Student: The target is a DUF370 domain-containing protein: MFIHLGGDVIIRSKEIIAILDRDVGDMSVITKDYLKSEKERKKCTVISQDFTKSIVITDEVVYLSPVSSLTLNKRAQAVSELELQLSTEED

The starting minibinder is: DNYFELPGFIVDMKKLRRIAKKYGMEDKFDEFEKVRKKMMASPPSEKTKIEFIDLIIEILEAKRENQ

The predicted pose of the binder on its target:
């Protein structure tokens, strides 16, 4: 399943390791250093130059998304609920 | 359950555990689980949210350092 991160960026939900609130991440020295390092390694994609609301960490790339983590959480919950419905049949 | 979900956070628990195991960070994953359970038991403070994020990032830093 695919999740829209804003702009023209769409990723597969299975790529996601974590989605973090940007404001809380800004309070974390460790998180800021991690993002700086990922930017230096060209493994960080800034989706909107105007603002970032969430940090989306995947297997390959970190995305700085203008979509709030709450909104992305709801999108991921909808995908997870569909997957649970498909998997509730006993085999 | 692959995902842990609170307002403002999504974590693929299966992936994070697999990464922690592969890169020798299982102790950090155990700490992360304790913090996660605390967040589920009561509304988290900002300090607890930062602690939660820090533990995730420490595991991911081990992965980066081994690439």
């Amino acid at each position: 399943m695919f999740i829209h991160l804003g702009g023209d960026v769409i990723i597969r939900s299975k790529e996601i390791i974590a989605i973090l609130d940007r404001d809380v991440g800004d309070m974390s020295v460790i998180t800021k250093d991690y993002l700086k390092s990922e930017k230096e390694r060209k493994k960080c994609t800034v989706i909107s130059q105007d603002f970032t609301k969430s940090i989306v960490i995947t297997d390959e790339v970190v995305y700085l998304s203008p979509v709030s983590s709450l909104t992305l959480n709801k999108r991921a919950q909808a995908v997870s609920e569909l997957e649970l419905q498909l998997s509730t049949e006993e085999d | 359950d692959n995902y842990f979900e609170l307002p403002g956070f999504i974590v693929d628990m299966k992936k994070l555990r697999r990464i922690a195991k592969k890169y020798g960070m299982e102790d950090k994953f155990d700490e992360f689980e304790k913090v996660r359970k605390k967040m589920m038991a009561s509304p988290p403070s900002e300090k607890t949210k930062i602690e939660f994020i820090d533990l995730i990032i420490e595991i991911l830093e081990a992965k980066r350092e081994n690439q």

How does it sit?

Tutor: All structures and binding effects here are computational predictions, not experimental measurements. The binder's second strand and the loop before it pair with the target's sheet: Gly8, Ile10 and Asp12 make backbone hydrogen bonds with target Asp21, Ile19 and Ile17. The binder's third helix lays Ile53, Ile57 and Leu60 across a hydrophobic surface that includes target Leu20, Ile30 and Tyr34. From the first helix, binder Lys15 forms a salt bridge with target Asp59.

Student: Binder Glu5, in the first strand, lies against target Gln77 and hydrogen-bonds to it. Does glutamate 5 to valine compromise recognition of the target?

Tutor: No, predicted recognition is unaffected, so the starting design stays. Valine only grazes target Asn73 and Gln77, which suggests the hydrogen bond contributes little.

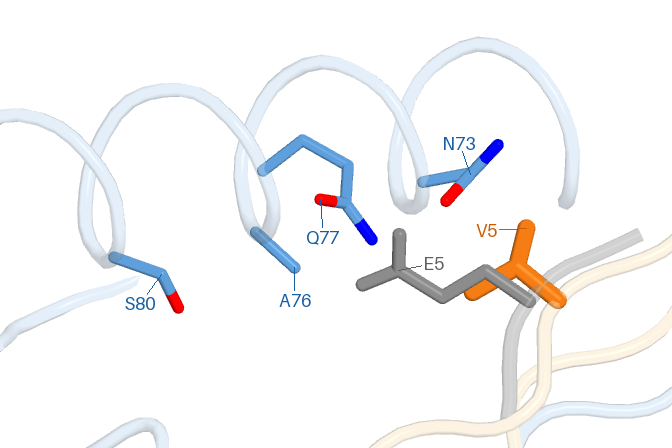
Glutamate 5 (gray) to valine (orange), with target Asn73, Ala76, Gln77 and Ser80 in blue. Dashes in these pictures mark polar contacts in a single prediction; the discussion ignores those that don't recur across predictions.

Student: In the binder's second strand, Phe9 rests on target Leu20, and Ile10 on target Ile19 and Asn73. Does phenylalanine 9 to leucine, with isoleucine 10 to phenylalanine, improve or worsen binding?

Tutor: Neither; the pair is predicted to be neutral and is not kept. Leu9 makes only faint contact, while Phe10 adds target Ile16 and Ala76. A loss and a gain may cancel.

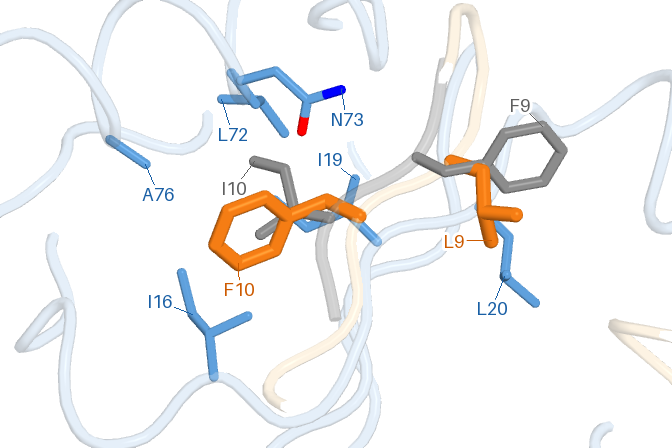
Phenylalanine 9 to leucine and isoleucine 10 to phenylalanine, near target Ile16, Ile19, Leu20 and Asn73.

Student: Binder Ile19, in the first helix, touches target Ile17. What does isoleucine 19 to tryptophan, with phenylalanine 9 to tyrosine beside target Leu20, do to the strength of the complex?

Tutor: It is predicted to weaken it. Both residues keep their partners, but binder Gly8 loses its backbone bond to target Asp21, and binder Lys15 leaves target Ile17. Added bulk may disturb the strand pairing, though neither mutation can be singled out.

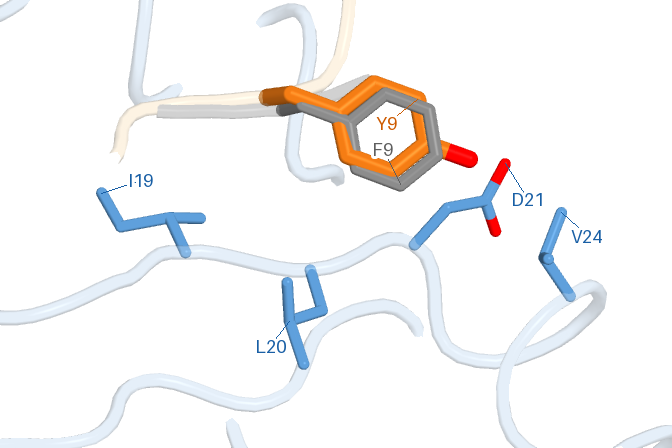
Phenylalanine 9 to tyrosine, near target Ile19, Leu20, Asp21 and Val24.

Student: Binder Lys49, in the third helix, leans on target Val24. Could lysine 49 to tyrosine cost the binder some grip?

Tutor: No, the modelled grip stays as before. Tyrosine meets the same valine, and new contacts elsewhere bring no evident benefit, so lysine stays.

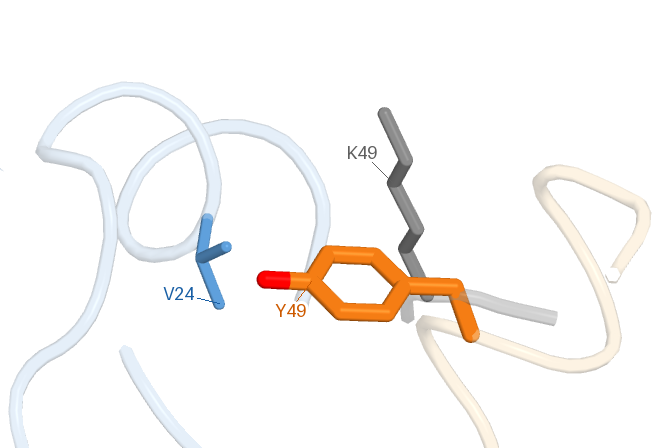
Lysine 49 to tyrosine, beside target Val24.

Student: Further along that helix, Glu61 touches target Tyr34. Would ordering glutamate 61 to glutamine give me a better binder?

Tutor: No, an equivalent one is expected. Glutamine is similar in shape and still meets the ring, so the charge seems dispensable.

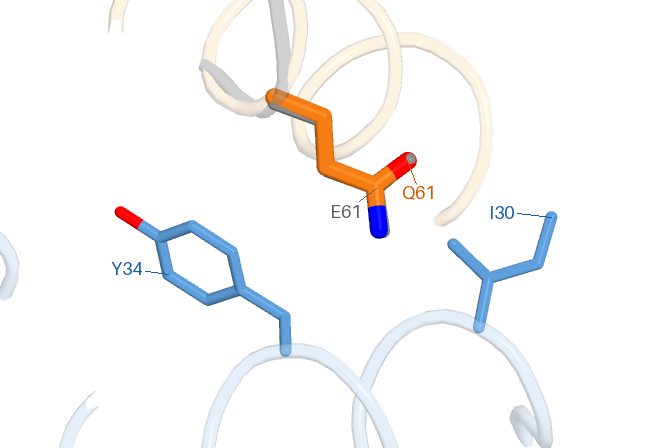
Glutamate 61 to glutamine, near target Ile30 and Tyr34.

Student: Its neighbour Leu60 sits among target Ile17, Tyr34 and Ile57. Does leucine 60 to lysine compromise recognition?

Tutor: Yes, predicted recognition is compromised. Lysine keeps both isoleucines and reaches target Asp59 but loses Tyr34, while binder Lys63 loses its hydrogen bond to that aspartate's backbone. A charge is probably costly in this hydrophobic patch.

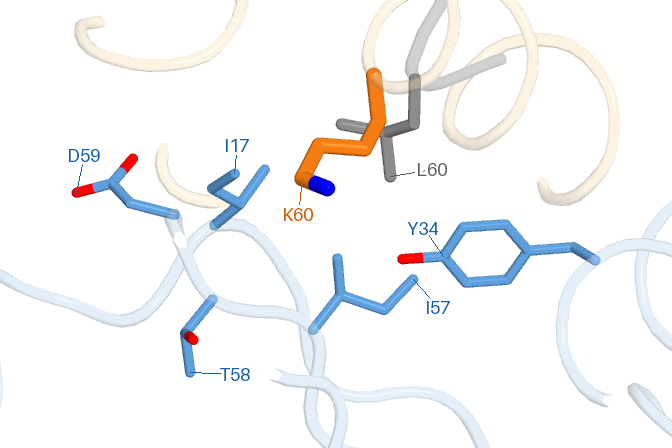
Leucine 60 to lysine, among target Ile17, Tyr34, Ile57 and Asp59.

Student: Back at binder Glu5, bonded to target Gln77, can you tell me whether glutamate 5 to glutamine improves or worsens binding?

Tutor: Neither; it looks neutral in the predictions. Glutamine finds no lasting contact, again suggesting that the bond is expendable.

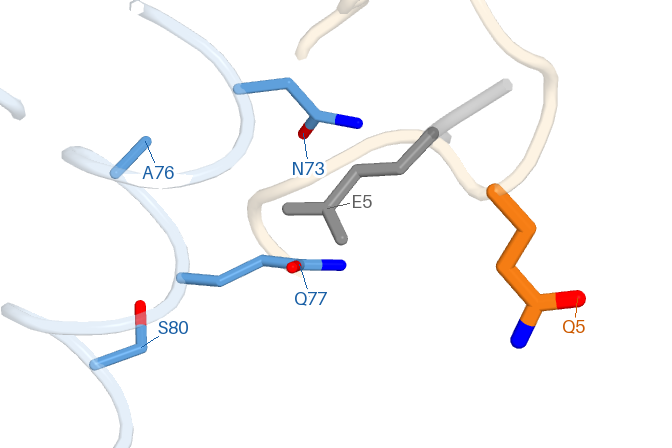
Glutamate 5 to glutamine, near target Asn73 and Gln77.

Student: In the same strand, Tyr3 just brushes target Ser13, Lys14 and Ser80. What does tyrosine 3 to lysine do to the strength of the complex?

Tutor: Nothing notable is predicted. Lysine has no settled partner, but there was probably little to lose.

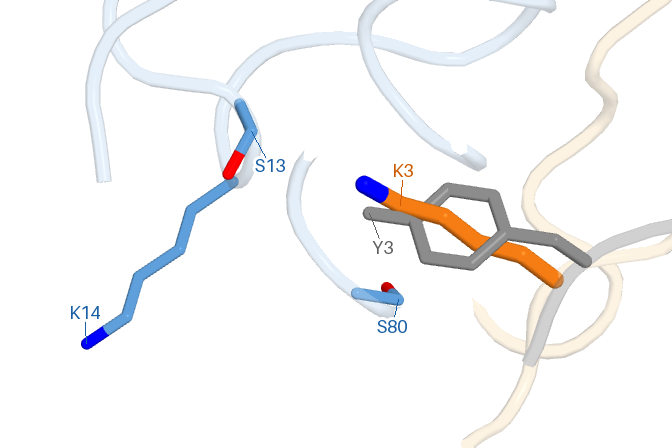
Tyrosine 3 to lysine, near target Ser13, Lys14 and Ser80.

Student: Could glutamate 5 to threonine, again replacing the partner of target Gln77, loosen the grip?

Tutor: No, the computed grip holds. Threonine generally suits strands, but here only skims target Asn73. The start remains the best design so far.

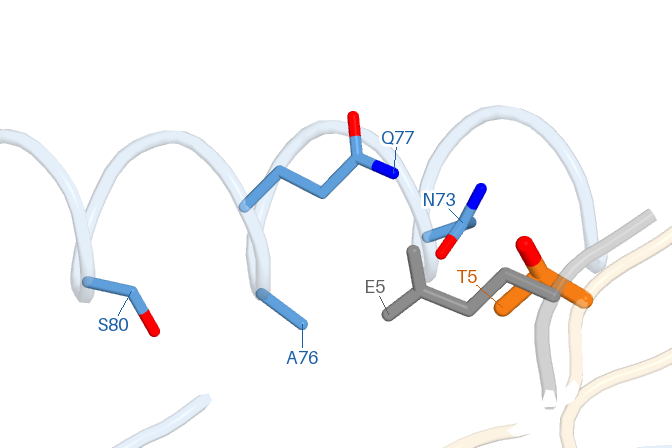
Glutamate 5 to threonine, near target Asn73 and Gln77.

Student: Binder Ile10 pairs with target Ile19 and presses against it and Asn73. Would ordering isoleucine 10 to leucine give me a better binder?

Tutor: Yes, a better one is predicted, and it becomes the best design so far. Leucine keeps those contacts. Binder Phe9 gains target Val24 and a backbone hydrogen bond to target Asn73, while binder Glu5 loses its bond to target Gln77. Moving the side chain's branch outward may let the strand settle more snugly.

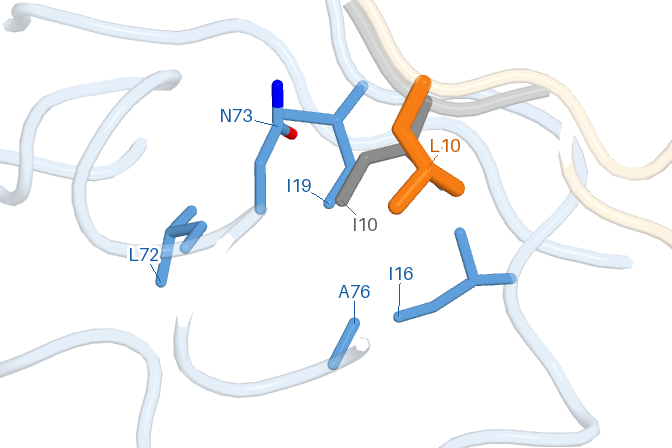
Isoleucine 10 to leucine, near target Ile16, Ile19, Leu72 and Asn73.

Student: With Leu10 carried forward, binder Glu5 rests on target Asn73. Does glutamate 5 to tyrosine compromise recognition?

Tutor: No, modelled recognition is unaffected, and glutamate stays. The ring lies on target Gln77 while binder Ile19 loses target Ile17, perhaps an even trade.

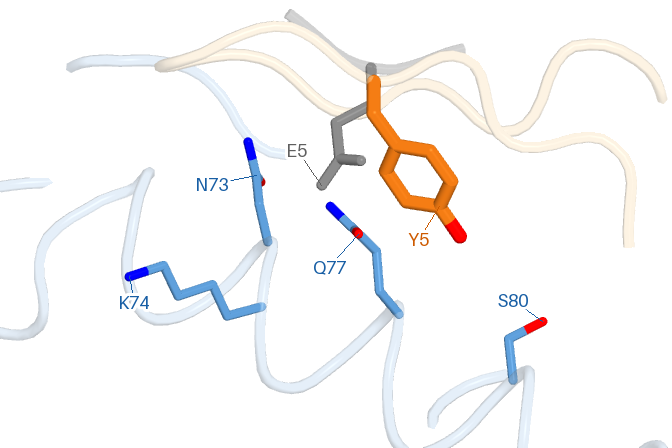
Glutamate 5 to tyrosine, near target Asn73, Lys74 and Gln77.

Student: Asp1, in the binder's opening loop, hydrogen-bonds to target Ser80. Does aspartate 1 to serine improve or worsen binding?

Tutor: It improves predicted binding, so Ser1 joins Leu10 in the best design so far. Serine scarcely reaches target Gln77 and Ser80, and the contacts do not explain the gain.

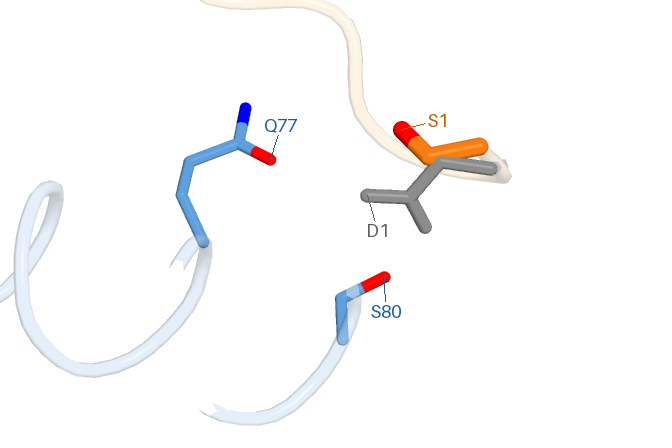
Aspartate 1 to serine, near target Gln77 and Ser80.

Student: In that design, Glu5 again bonds to target Gln77, and Ile56, in the third helix, grazes target Leu20. What do glutamate 5 to valine and isoleucine 56 to leucine together do to the complex?

Tutor: They are predicted to strengthen it, and both are carried forward. Val5 rests on target Asn73 and Gln77, and Leu56 on target Ala18, although a few contacts elsewhere lapse. Valine alone was neutral in the starting design, which hints at a role for Leu56, but no mutant isolates it.

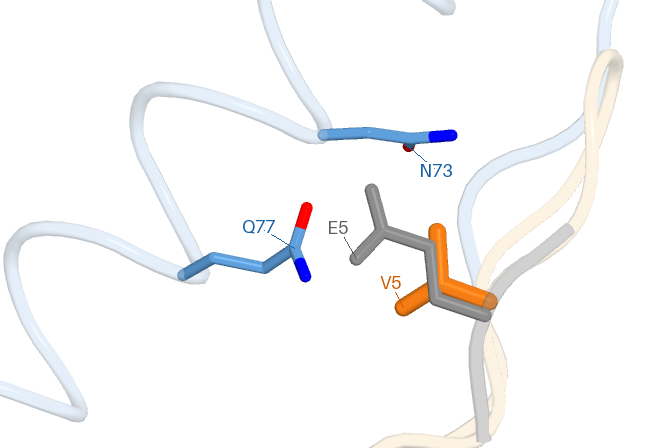
Glutamate 5 to valine, beside target Asn73 and Gln77.

Student: Binder Val11, in the second strand, lightly touches target Ile17 and Ala18. Could valine 11 to histidine cost some grip?

Tutor: Yes, the predicted grip loosens, so valine stays. Histidine bonds to the backbones of target Ser13 and Ile17 and touches Ile16 and Ala76. However, binder Tyr3 and Val5 lose contacts with target Asn73, Ala76 and Ser80. Accommodating the larger, polar ring may shift the binder's strands.

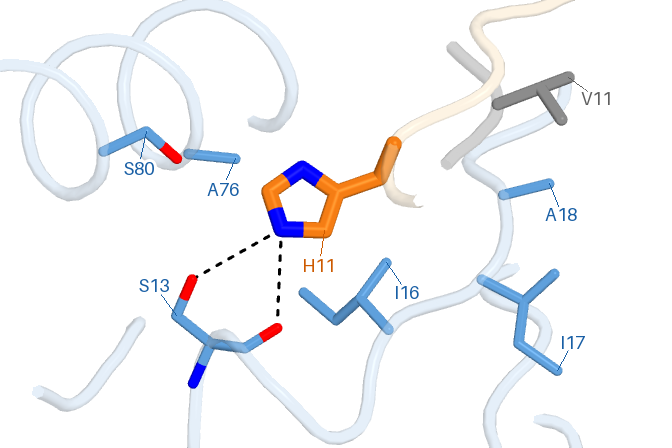
Valine 11 to histidine, near target Ser13, Ile16, Ile17 and Ala76.

Student: Binder Leu56 sits on target Ala18. Would ordering leucine 56 to tryptophan give me a better binder than I have now?

Tutor: No, a far worse one is predicted. Tryptophan reaches target Ala18, Leu20 and Ile57, but binder Phe9 loses its hold on Leu20. The large ring probably crowds the centre of the interface.

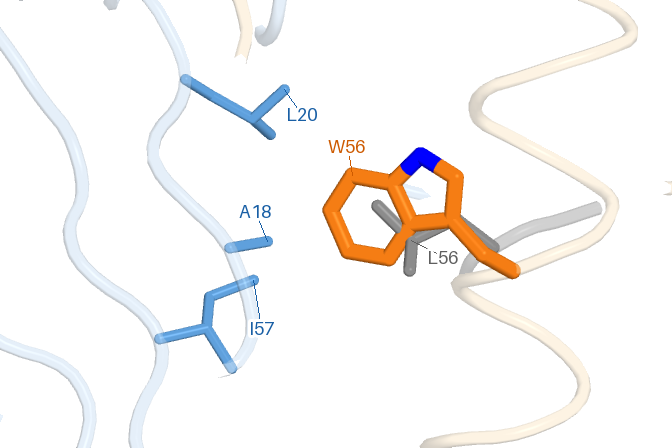
Leucine 56 to tryptophan, among target Ala18, Leu20 and Ile57.

Student: Binder Val5 touches target Asn73 and Gln77, and binder Leu10 touches target Ile19 and Asn73. Does valine 5 to phenylalanine, with leucine 10 to tyrosine, compromise recognition?

Tutor: Yes, computed recognition suffers. Phe5 keeps target Gln77 and Tyr10 adds target Ile16 and Ala76, but both lose Asn73. Tyrosine was tolerated at position 5, so I suspect position 10, though this mutant cannot separate them.

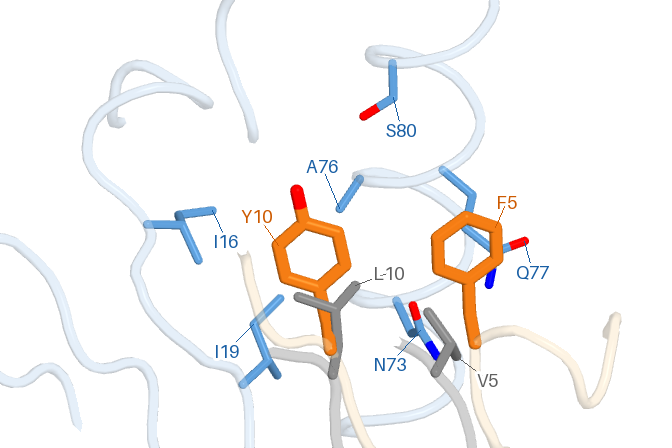
Valine 5 to phenylalanine and leucine 10 to tyrosine, near target Ile16, Ile19, Asn73 and Gln77.

Student: Which design is best overall?

Tutor: The one carrying Ser1, Val5, Leu10 and Leu56: SNYFVLPGFLVDMKKLRRIAKKYGMEDKFDEFEKVRKKMMASPPSEKTKIEFIDLLIEILEAKRENQ

Its predicted binding is far better than the start's, and its interface is modelled with confidence.

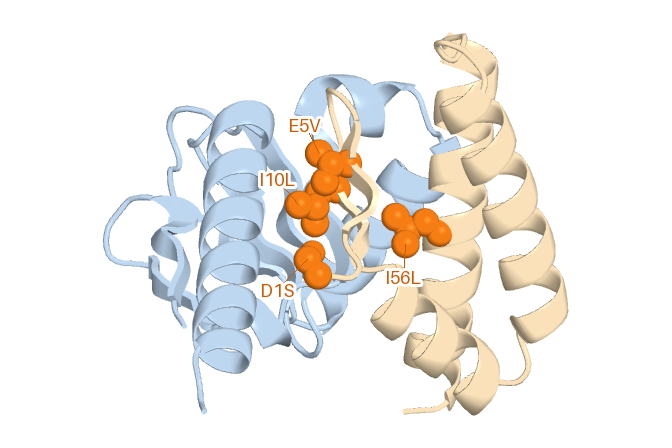
The final complex, with the target pale blue, the binder pale orange and the changed side chains as orange spheres.

Student: What does this target want from a binder?

Tutor: The predictions favor a strand paired with target Ile17, Ile19 and Asp21, beside a helix covering the hydrophobic surface. On the binder's strand, they favor Phe9 over target Leu20, leucine at 10 and a compact valine at 11. On the helix, they favor aliphatic side chains at 53, 56, 57 and 60. Binder Lys15, Asp54 and Lys63 supply polar contacts, though no mutant tests them. Serine is preferred to aspartate at position 1, position 5 accepts varied side chains, and 3, 49 and 61 each tolerate the one change tried.

The predictions argue against lysine at 60, histidine at 11 and especially tryptophan at 56, as well as Tyr9 with Trp19 and Phe5 with Tyr10. In the core, fit appears to matter more than how many target residues a side chain can reach.